User: The target is the addiction module toxin RelE, and the binder is a nanobody. What is the site like?

Target sequence: MIEYSDNFLKEAKKLSKKYKLLKTDLKQAVNEILDNQDLGVYLGCDLYKKRVKNSSIPTGKSGGFRIIIYKQVEEKIILISIYSKNDKESLTDEELSELVNLHFNK

Starting nanobody: EVQLVESGGGVVQPGRSLRLSCAASGFTFRYSTMHWVRQAPGKGLEWIGNIDQIGQSNYNPSLKSLVTISRDDSTNTLYLQMNSLRAEDTAIYYCARHSGFIPPEGPDFDDFVSWGKGTLVTVSS

Co-folded model of the target and the binder:
Amino acid sequence: MIEYSDNFLKEAKKLSKKYKLLKTDLKQAVNEILDNQDLGVYLGCDLYKKRVKNSSIPTGKSGGFRIIIYKQVEEKIILISIYSKNDKESLTDEELSELVNLHFNK
Amino acid sequence: EVQLVESGGGVVQPGRSLRLSCAASGFTFRYSTMHWVRQAPGKGLEWIGNIDQIGQSNYNPSLKSLVTISRDDSTNTLYLQMNSLRAEDTAIYYCARHSGFIPPEGPDFDDFVSWGKGTLVTVSS
């Protein structure tokens, strides 16, 4: 089962206003996570960064989405953050730690 | 085991208001998007609206002025407030669960992972 952090949903809602095909892109990404166990690149500390195609921009254009995923062994998968590479190159270790803490310390 | 149990249905006169409840158990209600759906006799399913885990609601545009959806995460309960009821509001009302992102234009019913048994509302003079 995939769980969505409050931060992820706020970011996704904001992105969906600009990128009308976001629901389709997220559905594909979730299927890849669940069916193929494709979490993307491991970042350490139970975090992964998954590249997600942005179908709302022209083919070959940089600016796909990045999803930050938290997963401990035998635990549920938690989507922590989503951003467009057009807006942000990456998240710092401090930003990642803050997002994880925000979800678990509520 | 996931359970969704609707209550509050019954016979009500036109023009009156009614509040339905949905008691949830067996999943993390806090991190679920919850929906209300209805089915009038002999008709297909009609999506009423939802409320996400942040508390933001989206509604079927045709029903937006008549309904309010709310949630109480401390009691794992979903609510539907209906106002100015008419005969065409006679239906079985279901609560349903979806985990995931749903844009404002509404969900695909195939994406709902859990459904309640429904509660009948009859609007009759």

Advisor: The site is mainly a lysine-rich helical surface with hydrophobic residues such as L9, A12 and L26, beside a strand carrying E3 and Y4. Numbering runs sequentially along each chain, without an antibody scheme. Structures and outcomes alike are computed, so each verdict rests on prediction rather than measurement.

User: What does G106D do to the starting nanobody?

Advisor: It is predicted to be strongly deleterious. Binder G106, in CDR3, has no consistent contact with the target, yet with aspartate there the nanobody cannot be placed reliably. The contacts do not explain this; the loop may need glycine's flexibility.

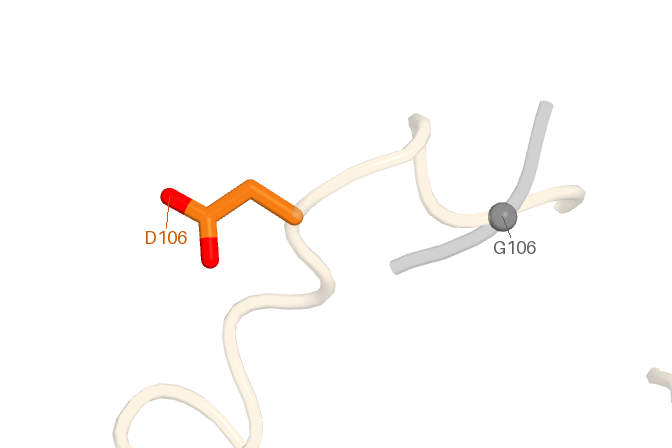
G106D is overlaid on the parent's pose, old side chain gray and new orange, with no target residue (blue in other close-ups) near enough to draw. Here and below, any dashes link polar atoms that lie close in one sampled model; the text goes by what most predictions agree on, which may be fewer bonds.

User: What about D108F with D111S?

Advisor: The pair is predicted to weaken binding greatly. In the parent's CDR3, D108 grazes target K23, and D111 forms a salt bridge with target K27. The variant has no dependable binding pose. Removing negative charge opposite these lysines is a plausible cause, though this step cannot separate the edits.

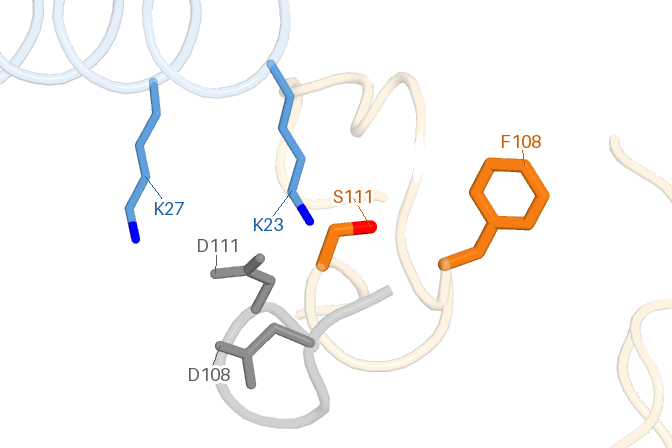
D108F and D111S are shown with target K23 and K27.

User: How does Q53L fare?

Advisor: This variant is predicted to bind far more weakly. Q53, in CDR2, hydrogen bonds to target D6 and the backbone of Y4 while resting against L9. Leucine cannot make those hydrogen bonds, which may be why no convincing complex emerges.

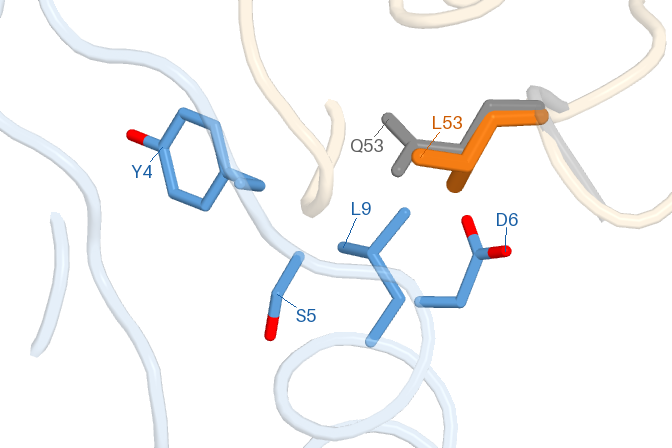
Q53L is overlaid on the parent's pose beside target Y4, S5, D6 and L9.

User: And I54W together with F101M?

Advisor: They are predicted to be strongly deleterious. I54 in CDR2 lies against target D6, L9 and K10, and F101 in CDR3 against target A12, K13, S16 and L26. With both replaced, the binder's placement becomes uncertain. Tryptophan may be too bulky, or methionine a poor substitute for the ring, but neither is tested alone.

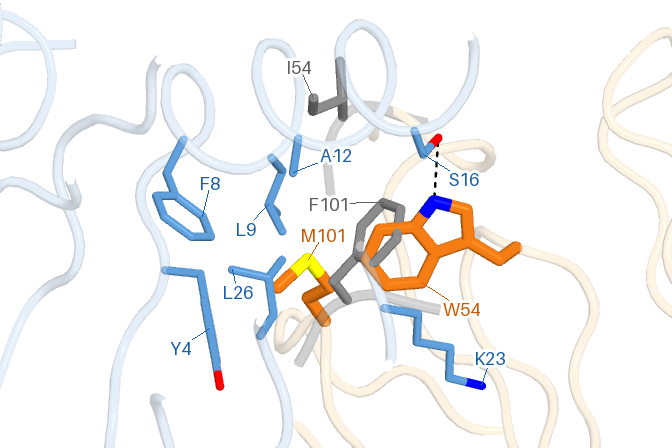
I54W and F101M appear with target residues including L9, A12, S16 and L26.

User: What happens with Q56D?

Advisor: It is predicted to strengthen binding greatly. Q56, in CDR2, hydrogen bonds to target K13, and aspartate turns that contact into a salt bridge. Binder D52 already pairs with K13, so the lysine probably benefits from a more acidic surrounding. Q56D is carried into the parent sequence.

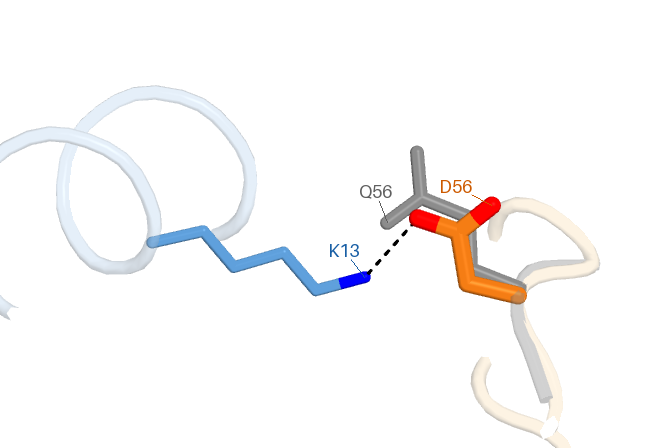
Q56D is shown with target K13.

User: On that parent, what does R30K do?

Advisor: It is predicted to weaken binding sharply. R30, in CDR1, forms a salt bridge with target D6, whereas the lysine variant finds no reliable pose. Since the charge is preserved, arginine's reach or its broad hydrogen-bonding head likely matters.

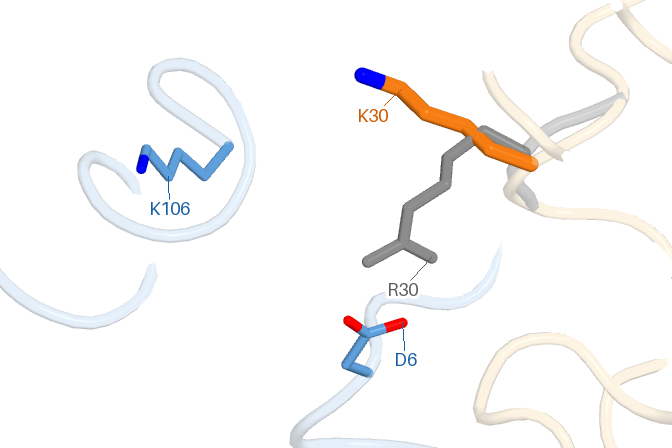
R30K is overlaid on the parent's pose near target D6 and K106.

User: How about R97V?

Advisor: R97V is predicted to be strongly deleterious. Binder R97, at the base of CDR3, makes no lasting target contact, but valine leaves the complex poorly defined. Contacts offer no explanation, though the arginine may support the loop's shape.

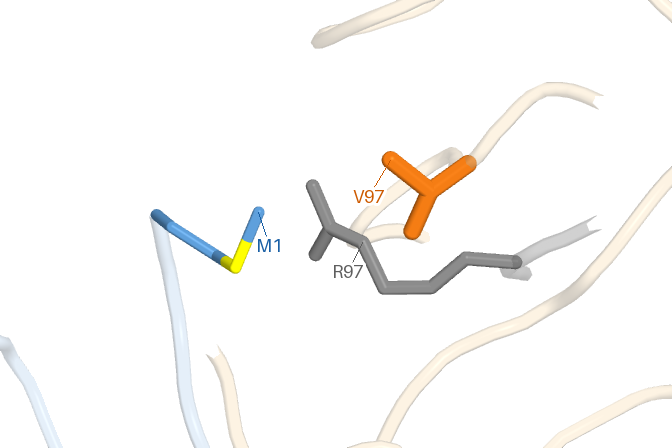
R97V is shown with target M1.

User: What is the effect of F101T?

Advisor: The nanobody is predicted to bind much more weakly. In this parent, F101 sits against target L9, A12 and L26, and with threonine there is no trustworthy pose. A small, polar side chain probably cannot cover that hydrophobic patch as the aromatic ring does.

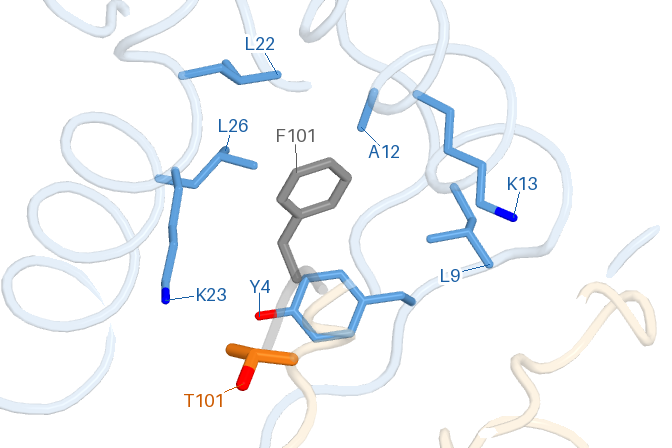
F101T is overlaid on the parent's pose among target residues including L9, A12 and L26.

User: And G55K with F112L?

Advisor: Together they are predicted to be beneficial. Neither position 55 in CDR2 nor position 112 in CDR3 contacts the target consistently, before or after. The contacts therefore leave the gain unexplained, and neither edit can take sole credit. Both join the parent sequence.

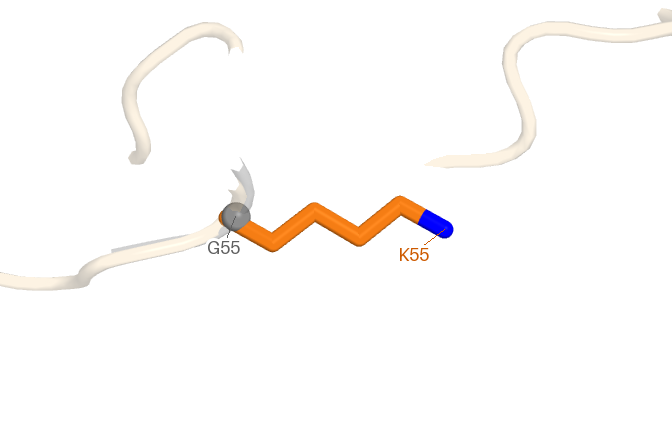
G55K is shown, with no target residue near enough to draw.

User: What does Q53M do?

Advisor: It is predicted to be strongly deleterious. Methionine is roughly glutamine's size but lacks the amide that bonds to target D6 and the Y4 backbone, and the binder no longer settles into a clear position. As with leucine, hydrophobic bulk seems unable to replace that polar chemistry.

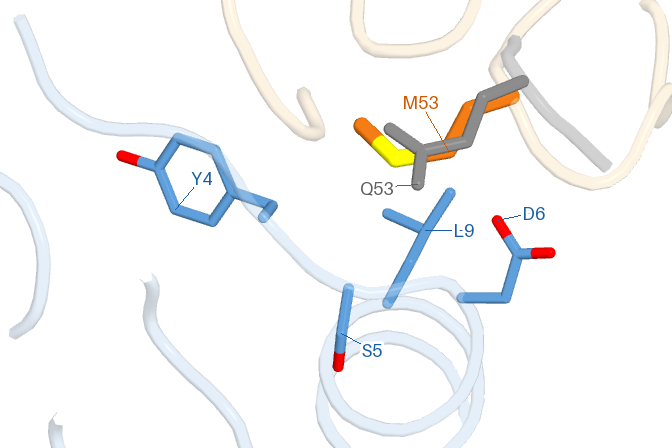
Q53M is overlaid on the parent's pose beside target Y4, S5, D6 and L9.

User: How do T28A and G100A fare together?

Advisor: They are predicted to weaken binding. In CDR1, T28 hydrogen bonds to target K76, while A28 only brushes target E3. In CDR3, position 100 goes from grazing target Y4 to making a backbone hydrogen bond with it.

Neighbors shift too. Binder F101 leaves target A12 and L26 and meets K27, binder I102 moves against target L26, and binder Y31 loses a hydrogen bond to the target H103 backbone. That rearrangement may outweigh the new bond, though this step does not isolate either edit.

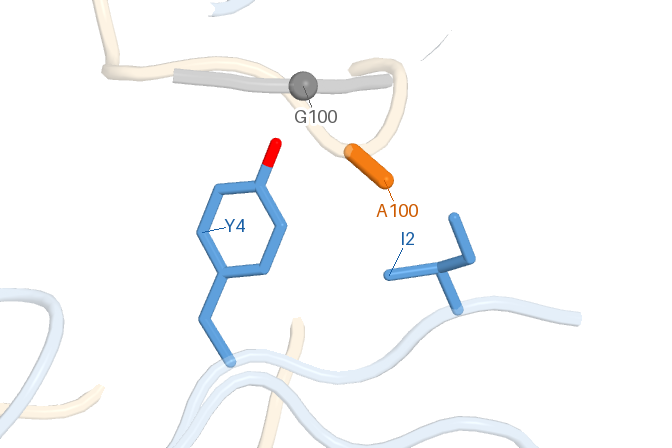
G100A is shown with target I2 and Y4.

User: What about H98S?

Advisor: This variant is predicted to bind more tightly. Neither histidine nor serine at this CDR3 position holds a target contact, and binder Y31 loses its hydrogen bond to the target H103 backbone. The contacts do not account for the gain; a smaller residue might let the loop sit more comfortably. H98S enters the parent sequence.

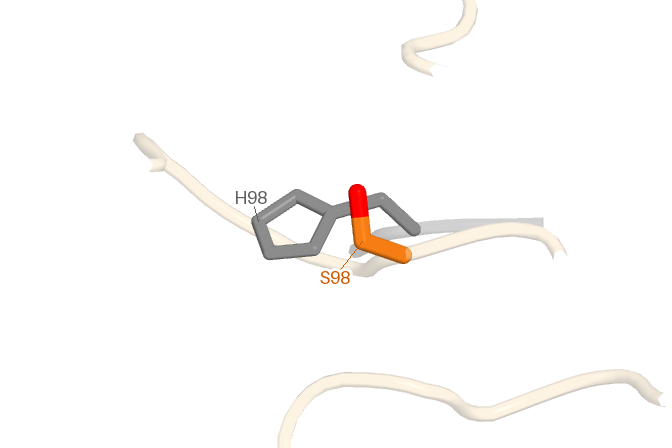
H98S is shown, with no target residue close enough to include.

User: What happens with Y31N?

Advisor: It is predicted to be deleterious. Y31, in CDR1, rests against target E3 and H103. Asparagine stays against E3 and hydrogen bonds to it, but no longer reaches H103. Elsewhere, binder R30 meets target K106, and binder E105 gains a salt bridge with target K20. These additions apparently do not make up for the ring's broad surface.

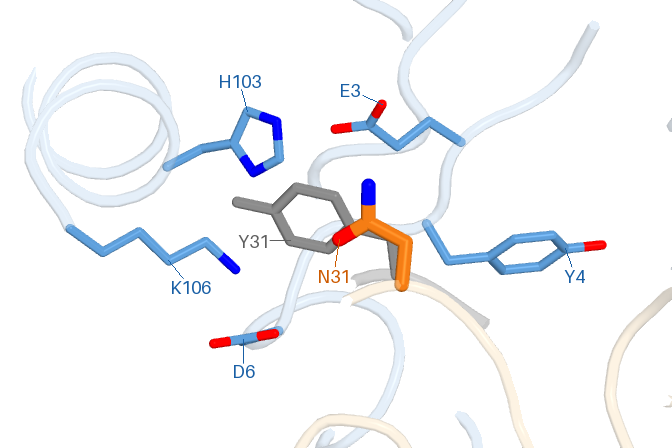
Y31N appears with target E3, Y4, D6, H103 and K106.

User: And D108N?

Advisor: D108N is predicted to weaken binding. In the current parent, D108 in CDR3 forms a salt bridge with target K23, while asparagine merely skims target K27. The side chains are similar in shape, which points to the negative charge as the useful feature.

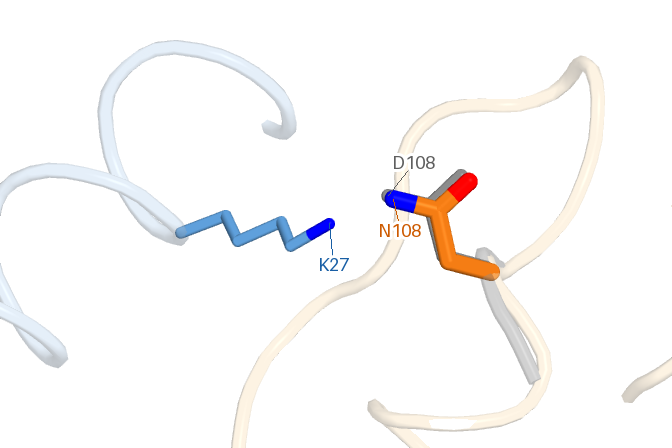
D108N is shown near target K27, with the parent overlaid on the variant's pose.

User: What does I54G do?

Advisor: It is predicted to be strongly deleterious. Isoleucine's packing against target D6, L9 and K10 shrinks to a faint touch on D6. Binder D52 also loses target L9, and binder F101 loses target L9 and K23, although binder E105 gains a salt bridge with target K20. The isoleucine seems to help seat residues in both CDR2 and CDR3.

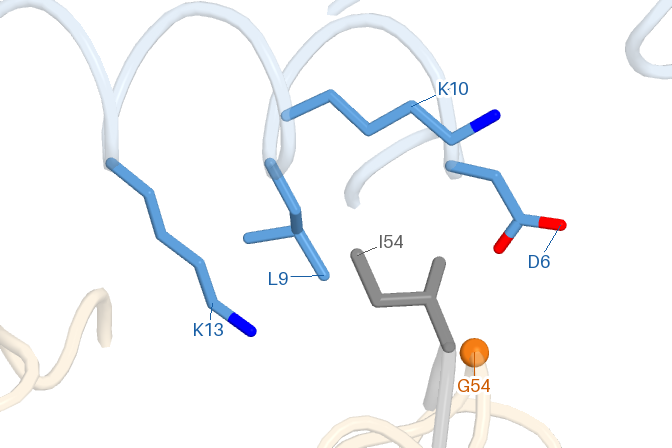
I54G is shown with target D6, L9, K10 and K13.

User: How about Q53L with I54L?

Advisor: This variant is predicted to bind far more weakly. Binder L53 lies against target D6 and L9 but lacks glutamine's hydrogen bonds. Binder L54 touches the same residues as isoleucine, while binder D56 loses its packing against target K13. Q53L alone is very harmful on an earlier parent, so it could explain the loss; the effect of I54L itself is unknown.

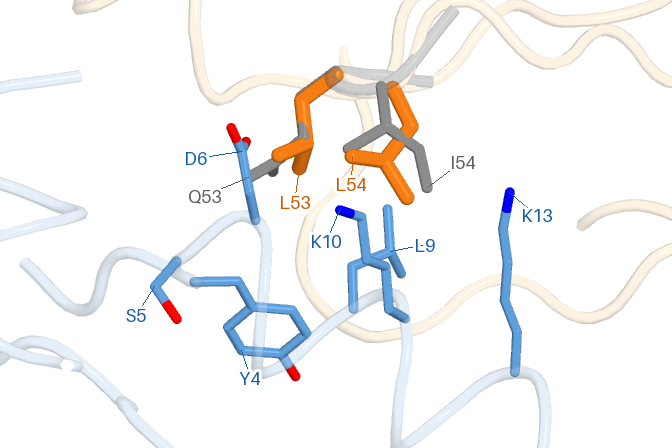
Q53L and I54L appear with target Y4, S5, D6, L9, K10 and K13.

User: What is the effect of T28V?

Advisor: It is predicted to be neutral, and the parent sequence keeps T28. Valine gives up the hydrogen bond to K76, in a target loop, and only brushes that lysine and target E3. The bond therefore looks dispensable, suggesting that the loss with T28A and G100A comes from alanine's smaller size at 28 or from the edit at 100.

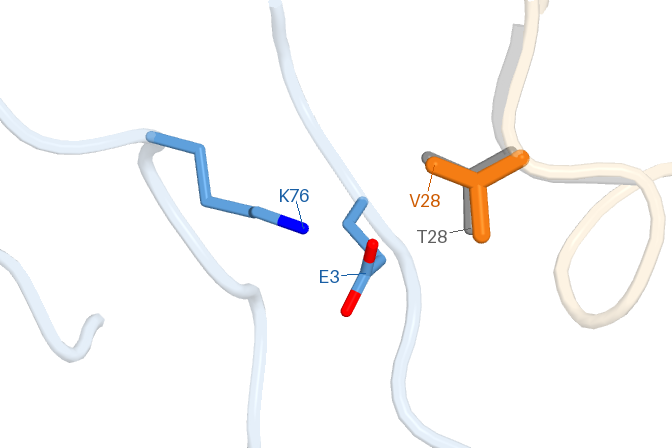
T28V is shown with target E3 and K76.

User: And D111L?

Advisor: It is predicted to weaken binding greatly. D111 in CDR3 now forms salt bridges with target K23 and K27, whereas leucine holds no contact with the target. Binder Y31 regains its hydrogen bond to the target H103 backbone, but that apparently counts for little against losing the lysines' acidic partner.

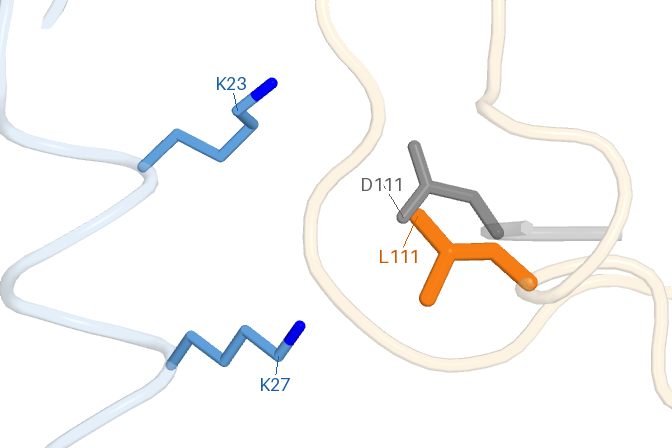
D111L is shown with target K23 and K27.

User: What about Y31N with I54E?

Advisor: The pair is predicted to be strongly deleterious. The parent's Y31 lies against target E3 and H103, and its I54 against target D6, L9 and K10; the variant cannot be positioned with confidence. Y31N alone costs less, so glutamate probably adds harm, perhaps by placing negative charge beside the target's acidic D6 and nonpolar L9.

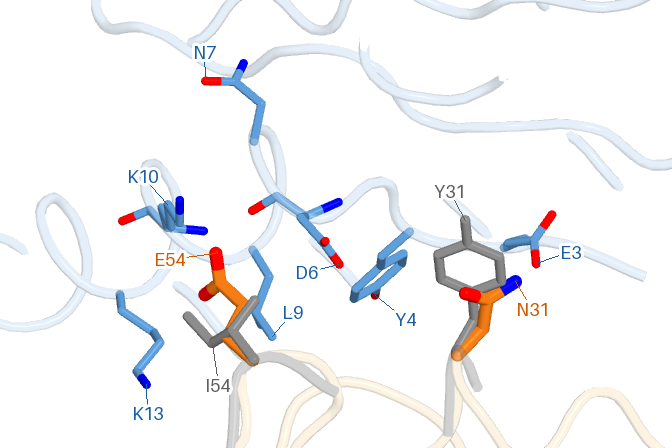
Y31N and I54E are overlaid on the parent's pose near target residues including E3, D6, L9 and K10.

User: Which design ranks best overall?

Advisor: The one carrying G55K, Q56D, H98S and F112L. It is predicted to bind far more tightly than the starting nanobody, and its interface is modelled with confidence.

Final sequence: EVQLVESGGGVVQPGRSLRLSCAASGFTFRYSTMHWVRQAPGKGLEWIGNIDQIKDSNYNPSLKSLVTISRDDSTNTLYLQMNSLRAEDTAIYYCARSSGFIPPEGPDFDDLVSWGKGTLVTVSS

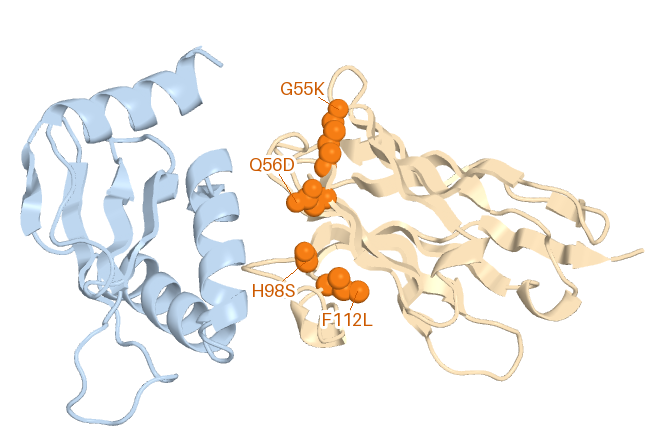
The whole final complex is shown with the target pale blue, the binder pale orange and side chains that differ from the start as orange spheres.

User: What does this target want from a binder?

Advisor: The predictions favor acidic side chains facing its helical lysines: binder D52 and D56 at target K13, binder D108 at target K23, and binder D111 at target K23 and K27. They also favor hydrophobic cover, with binder I54 against target L9 and the ring of binder F101 over target L9, A12 and L26.

Around target D6 and the neighboring strand, the preferences are specific: arginine at binder position 30 for the salt bridge, glutamine at 53 for hydrogen bonds, and tyrosine at 31 to span target E3 and H103. Binder position 28 tolerates valine. Away from direct contact, the predictions favor binder R97, S98 and G106, along with K55 and L112 as a pair.

They disfavor neutralizing the CDR3 aspartates at 108 and 111, replacing the amide at 53 with a hydrophobic group, and shrinking the side chains at 31, 54 or 101. Even a swap that preserves charge, such as R30K, is predicted to weaken binding.